The starting design is a 64-residue minibinder of three helices, set against a TPR repeat-containing protein from Leptolyngbya, or possibly one domain of it.

Target sequence: MNRLEQGCECCQQGEFLTAIAHFDQAIQADPTCATAWNYRGNALSGLKRYAEALRDYDQAVFLKPDYHAAWFNRGAMLTEMAAYGNAIASYDRAIQHKPDPVYLHARASIGIKQQLIFT

Starting binder sequence: MTERERFERIVAFYLGFLRRGSPISMSLLIMLANAAVESENEENRRILLRLYKELSEREERRAR

Co-folded model of the target and the binder:
């Protein structure tokens, strides 16, 4: 089982610090692996370290601009940080690359929240 | 482990959060969303999407 698979399994078990260690090693082995950055962002979000997670998702989409899952994850993190305009922009990028019902649902949920801010 | 067995483990894991009313981390919600998007079987995708909607909406209500 490679380090990415080990890290993901750790995340599912709630072992986020252990998962980060696996993803750190994957990034050290190949810093251009967008998947490793995205997965470390996921583990950081599990620890509620949202600003750090956002930086990892930013690196993932920098390395792979069509990485729709990383754009979605970035949008979810921005939503947790109440940066709704930026969250919508990230979800729209995910939808542009893959118009999946998961992404559409997440994007629609922000519209309700953003409307409440204006009212 | 078969594809079906893997799917059933995922469903059982996330259903546990609904049944117990346990808080779920953003990381686990993201992983559920990714699993739904990556699923090849349309029925499995619908089930995972429904779980994602229910858990994410519950967490939004909890945060209020």
């Amino acid at each position: 089982m490679n380090r990415l698979e080990q890290g993901c399994e750790c995340c599912q078990q709630g072992e986020f610090l252990t998962a980060i260690a696996h993803f750190d090693q994957a990034i050290q082995a190949d810093p251009t692996c967008a998947t490793a950055w995205n997965y470390r962002g996921n583990a950081l979000s599990g620890l509620k370290r949202y600003a750090e997670a956002l930086r990892d998702y930013d690196q993932a989409v920098f390395l792979k601009p069509d990485y729709h899952a990383a754009w979605f994850n970035r949008g979810a993190m921005l939503t947790e940080m109440a940066a709704y305009g930026n969250a919508i922009a990230s979800y729209d990028r995910a939808i542009q690359h893959k118009p999946d019902p998961v992404y559409l649902h997440a994007r629609a949920s922000i519209g309700i929240k953003q409307q409440l801010i204006f009212t | 482990m078969t594809e079906r067995e893997r799917f059933e483990r995922i469903v059982a894991f996330y259903l546990g959060f609904l049944r117990r009313g346990s808080p779920i981390s953003m990381s686990l919600l993201i992983m559920l969303a990714n699993a739904a998007v990556e699923s090849e079987n349309e029925e499995n995708r619908r089930i995972l999407l429904r779980l994602y909607k229910e858990l994410s909406e519950r967490e939004e209500r909890r945060a209020r």

The binder's second helix makes most of the contact. Its Met26, Ser27, Ile30, Met31 and Ala33 lie against the target's helices, and its Val37 meets target Lys98, Asp100, Val102 and Tyr103. From the third helix, binder Leu49, Tyr52 and Lys53 cover target Pro101, Val102 and His105, flanked by salt bridges from binder Arg45 to target Asp100 and from binder Glu60 to target Lys113. The first helix contributes Phe13, resting on target Gln12.

All structures and binding outcomes here are computed, not measured. Each candidate is made from, and compared with, the template, meaning the best design up to that point.

## Candidate I30E/M31R/E60R

Binder Ile30 packs against target Asn73 and Ala76, Met31 lies on target Cys11 and Gln12, and Glu60 pairs with target Lys113. The predicted binding verdict on I30E/M31R/E60R is a large worsening, and the starting design remains the template.

No reliable pose emerges. Two nonpolar contact residues become charged, and a positive charge replaces the partner of a lysine. Any of these could be costly, but their effects cannot be separated.

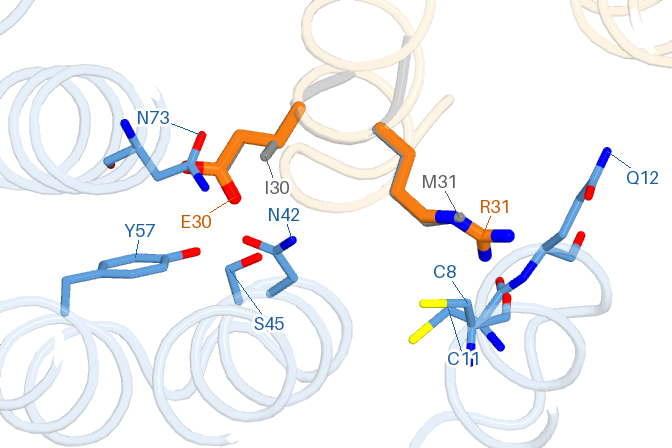
I30E and M31R are laid onto the earlier design's pose near target Cys11, Gln12 and Asn73, with old side chains gray, new ones orange and target residues blue. The close-ups each come from a single predicted structure, whose polar contacts are dashed; the discussion ignores those that don't recur across predictions.

## Candidate A33K

Binder Ala33 rests its methyl group on target Phe72. With A33K, the binder is predicted to bind far less avidly, and the substitution is dropped.

The candidate cannot be placed on the target with confidence. The likely reason is that a long, charged lysine finds neither room nor water where the helix approaches an aromatic ring so closely.

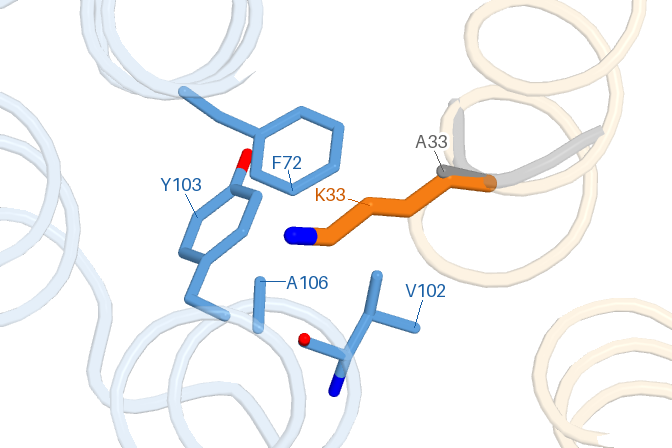
A33K is laid onto the earlier design's pose beside target Phe72, Val102, Tyr103 and Ala106.

## Candidate S25E/N34S/K53G

Binder Ser25, in a loop, grazes target Phe16 and Gly46. Asn34 lightly touches target Asn42, Ala69, Phe72 and Asn73, while Lys53 packs against target His105. This variant gives a large loss in predicted affinity and is set aside.

Again the pose is uncertain. Glycine removes the side chain covering His105 and may loosen the third helix, but the added charge at 25 or the shorter residue at 34 could also be responsible.

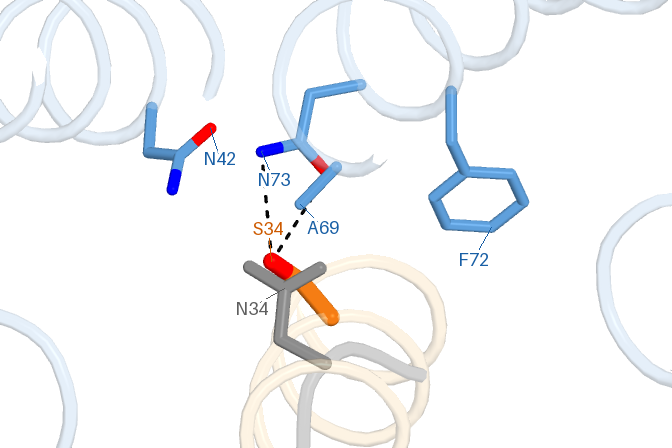
N34S is shown with target Asn42, Ala69, Phe72 and Asn73.

## Candidate M26V

Binder Met26, early in the second helix, lies against target Ser45 and Glu80. For M26V the computed verdict is improved binding, and this candidate becomes the template.

Val26 keeps the contact with Glu80 and trades Ser45 for target Tyr50 and Met77. A compact, branched side chain probably suits these greasier neighbors and has less flexibility to give up than methionine. The gain comes even though the backbone hydrogen bond between binder Val37 and target Lys98 disappears.

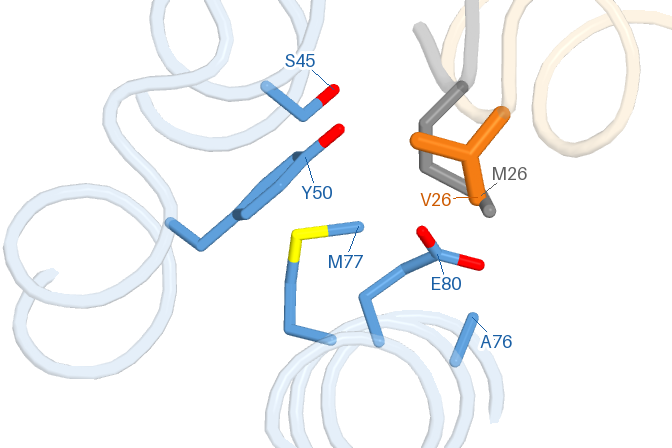
M26V is shown among target Ser45, Tyr50, Ala76, Met77 and Glu80.

## Candidate L49A

Binder Leu49, in the third helix, covers target Pro101 and Val102. With L49A, the modelled binder holds the target about as well as before, and the template keeps its leucine.

Ala49 only brushes Val102. Hydrogen bonds appear from binder Asn34, Val37 and Ser56 to target Asn42, Lys98 and His105 respectively, while the one from binder Glu57 to His105 goes. These adjustments may offset the lost packing.

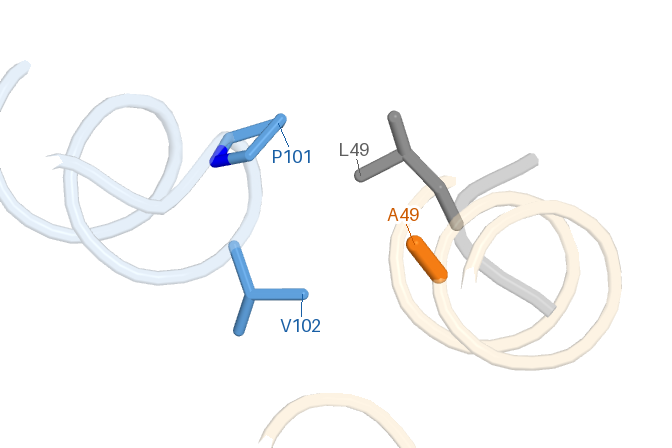
L49A is shown beside target Pro101 and Val102.

## Candidate A33G/K53I/R64Q

Binder Ala33 sits on target Phe72, Lys53 on target His105, and the terminal Arg64 on target Leu116. The variant shows a large gain in predicted affinity, and all three substitutions join M26V in the template.

Gly33 just grazes target Val102, and binder Tyr52 now packs against Phe72. Ile53 stays on His105, while Gln64 has no lasting contact. Removing the methyl at 33 may let the helices settle closer, and isoleucine may offer the histidine ring a firmer nonpolar surface than lysine does. Since the changes arrive together, none can be credited individually.

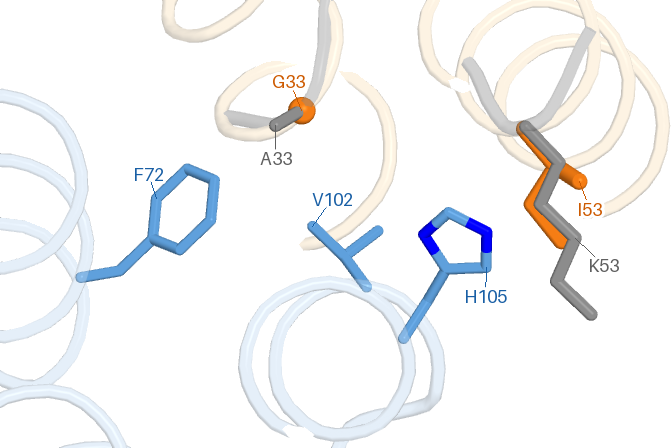
A33G and K53I are shown with target Phe72, Val102 and His105.

## Candidate S25P

In the present template, binder Ser25 has no persistent contact with the target. The predicted verdict on S25P is steady binding, so serine is retained.

Pro25 also stays clear of the target. The loop leading into the second helix apparently accepts proline's restricted backbone without profiting from it.

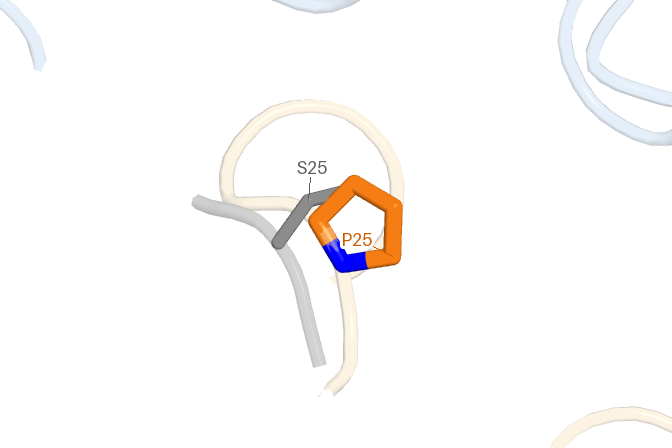
S25P is shown, with no target residue close enough to be drawn.

## Candidate R4Q

Binder Arg4 lies in the first helix, off the interface. With R4Q, the binder is expected to bind much as before, and the template is unchanged.

Gln4 makes no regular contact either. Both residues suit a helix, and the positive charge seems to matter little this far from the target.

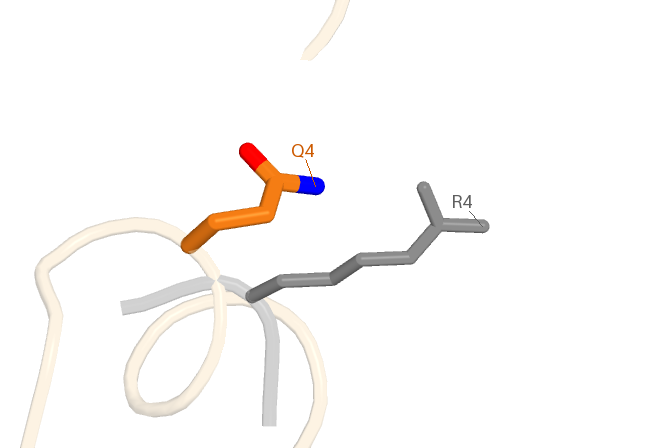
R4Q is shown, with no target residue near enough to appear.

## Candidate E60D

Binder Glu60, late in the third helix, now hydrogen-bonds to target Ser109. Variant E60D is roughly at parity in predicted affinity and is not adopted.

The shorter Asp60 forms a salt bridge with target Lys113 instead. One polar contact replaces another, probably an even trade at an edge where water competes for both.

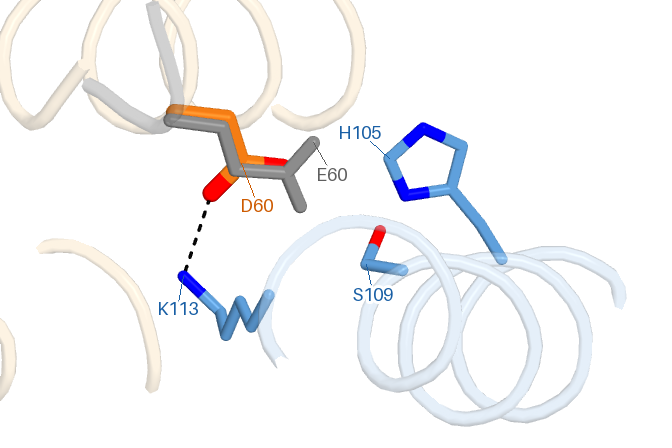
E60D is shown near target His105, Ser109 and Lys113.

## Candidate S27V

Binder Ser27 hydrogen-bonds to the backbone of target Asn42 and to target Ser45, against which it also packs. The computed verdict on S27V is little change in binding, and Ser27 stays.

Valine has no hydroxyl for those bonds, but it packs against target Phe16, Asn42 and Gly46, while binder Val26 loses touch with target Tyr50. New nonpolar contact appears to repay roughly what is lost.

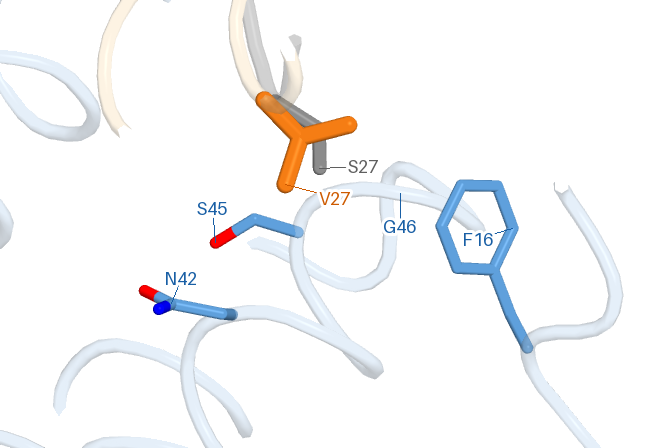
S27V is shown among target Phe16, Asn42, Ser45 and Gly46.

## Candidate G33T

Binder Gly33 makes only glancing contact with target Val102. With G33T, the model has the binder binding far less avidly, so glycine remains.

Thr33 packs against target Phe72 and Val102, but binder Val26 loses target Met77, and binder Val37 loses target Asp100 and Val102. The branched side chain seems to act as a wedge, gaining local contact while disturbing both ends of the helix. Together with A33K, this suggests that the site has very little room.

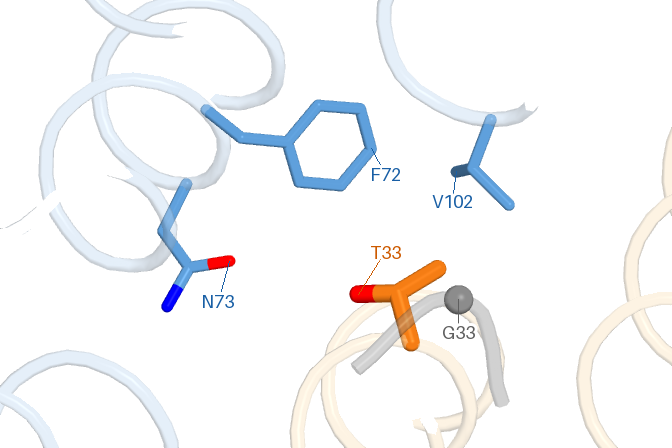
G33T is shown beside target Phe72, Asn73 and Val102.

## Candidate E42P

Binder Glu42, near the start of the third helix, does not engage the target. Variant E42P leaves predicted affinity about level and is not carried forward.

Pro42 likewise stays off the interface. Proline is often tolerated in a helix's first turn, where its missing amide hydrogen is not needed, which may explain the result.

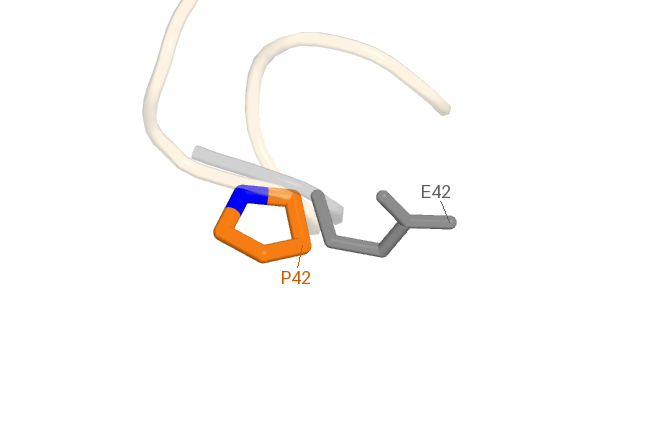
E42P is shown, with no target residue within drawing range.

## Candidate V11A

Binder Val11, in the first helix, has no stable target contact. For V11A the modelled verdict is essentially unchanged binding, and the template stands.

Ala11 does not engage the target either. Alanine favors helices, and the binder's fold evidently accommodates the smaller side chain.

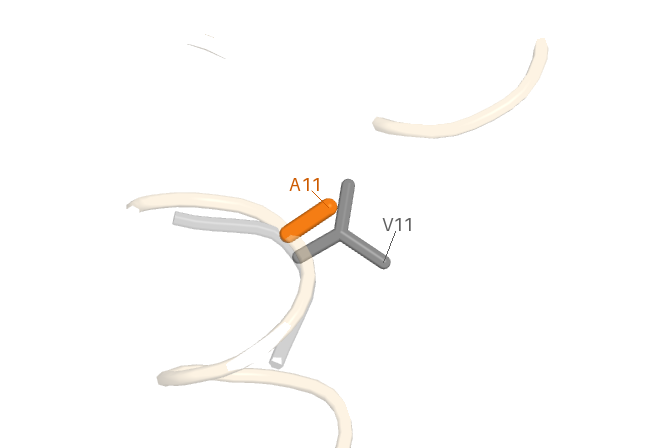
V11A is shown, with no target residue close enough to include.

## Candidate Y14F/S27V/R58M

Binder Tyr14 and Arg58 make no sustained target contact, whereas Ser27 hydrogen-bonds to target Asn42 and Ser45. With Y14F/S27V/R58M, the binder is predicted to bind less avidly, and the set is discarded.

Val27 packs against target Phe16, Ser45 and Gly46, binder Val26 gains target Ala76, and Phe14 and Met58 remain off the interface. These contacts do not explain the decline. Because S27V alone is about neutral, the cost probably involves the other substitutions or the combination, perhaps through the binder's own fold.

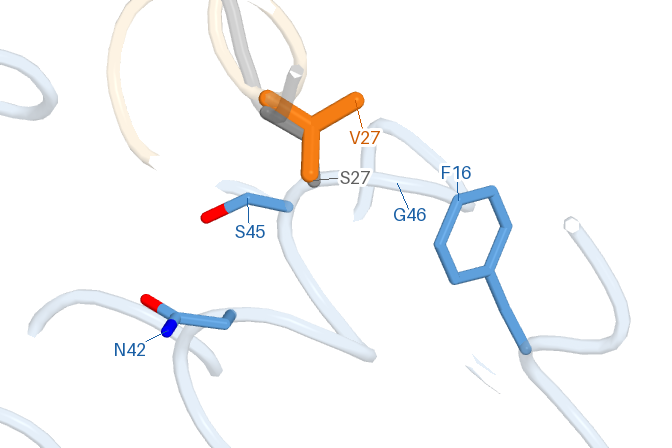
S27V is shown in this candidate with target Phe16, Asn42, Ser45 and Gly46.

## Candidate I53S

Binder Ile53 packs against target His105. Variant I53S brings a clear loss in predicted affinity, and isoleucine is kept.

Ser53 hardly reaches the histidine. This single change suggests that the ring needs a side chain large enough to cover it. That fits the packing of both lysine and isoleucine here, and the poor showing of the candidate containing K53G.

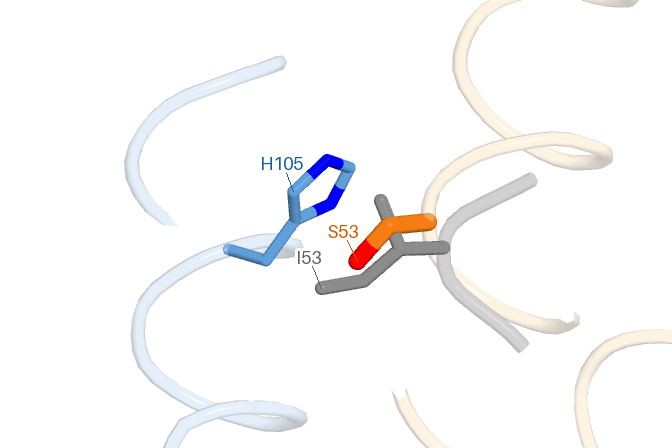
I53S is shown beside target His105.

## Candidate M31Q

Binder Met31 by now only skims target Cys11 and Gln12. The predicted verdict on M31Q is steady binding, and methionine stays.

Gln31 retains a faint contact with Gln12. In this template the position appears peripheral enough to accept a polar residue of similar length.

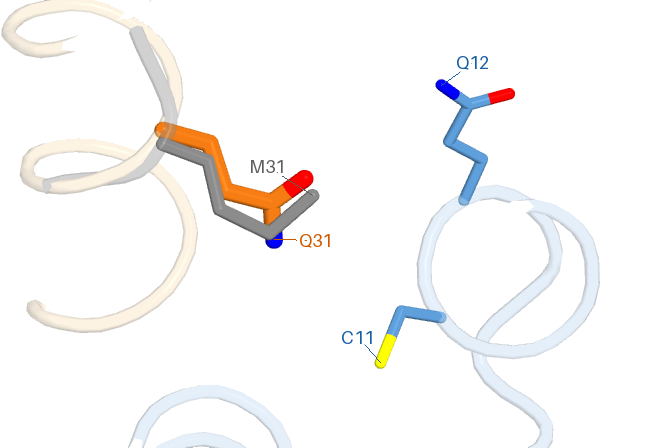
M31Q is shown near target Cys11 and Gln12.

## The resulting design

The best design overall is M26V/A33G/K53I/R64Q. It is predicted to bind far better than the starting design, with a confidently modelled interface.

Final binder sequence: MTERERFERIVAFYLGFLRRGSPISVSLLIMLGNAAVESENEENRRILLRLYIELSEREERRAQ

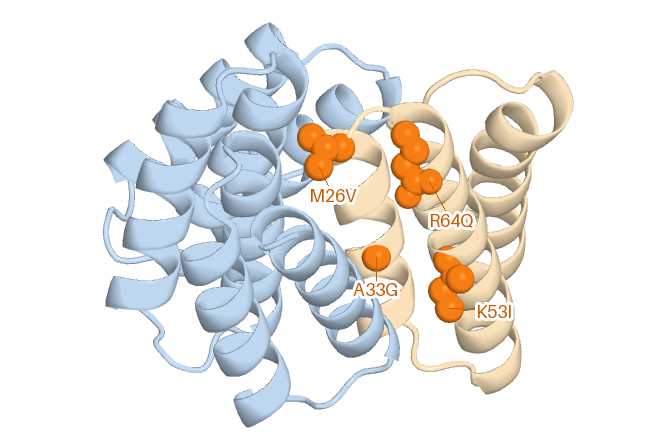
The whole final complex is shown with the target pale blue, the binder pale orange and the side chains that differ from the start as orange spheres.

## What the target asks of a binder

The predictions favor a second helix that lies close to the target. Binder position 26 suits a compact hydrophobic residue such as valine, against target Tyr50, Met77 and Glu80. Position 33 needs to be very small, with glycine in the best design. Around it, binder Ile30 and Tyr52 meet target Phe72, binder Val37 and Tyr52 meet target Val102, and binder Asn34 hydrogen-bonds to target Asn73, although none of these binder residues is varied alone. On the third helix, position 53 favors a substantial nonpolar side chain over target His105, to which binder Glu57 also hydrogen-bonds.

The models allow more freedom elsewhere in the binder. Position 27 takes serine or valine, 60 either acidic residue, 31 methionine or glutamine, and 49 accepts alanine in an earlier template. Single substitutions off the interface make little difference.

The predictions argue against bulk or branching at position 33 and against shrinking position 53. With less certainty, since the changes come in groups, they also discourage introducing charge into the second helix's contact face and combining substitutions that merely look harmless.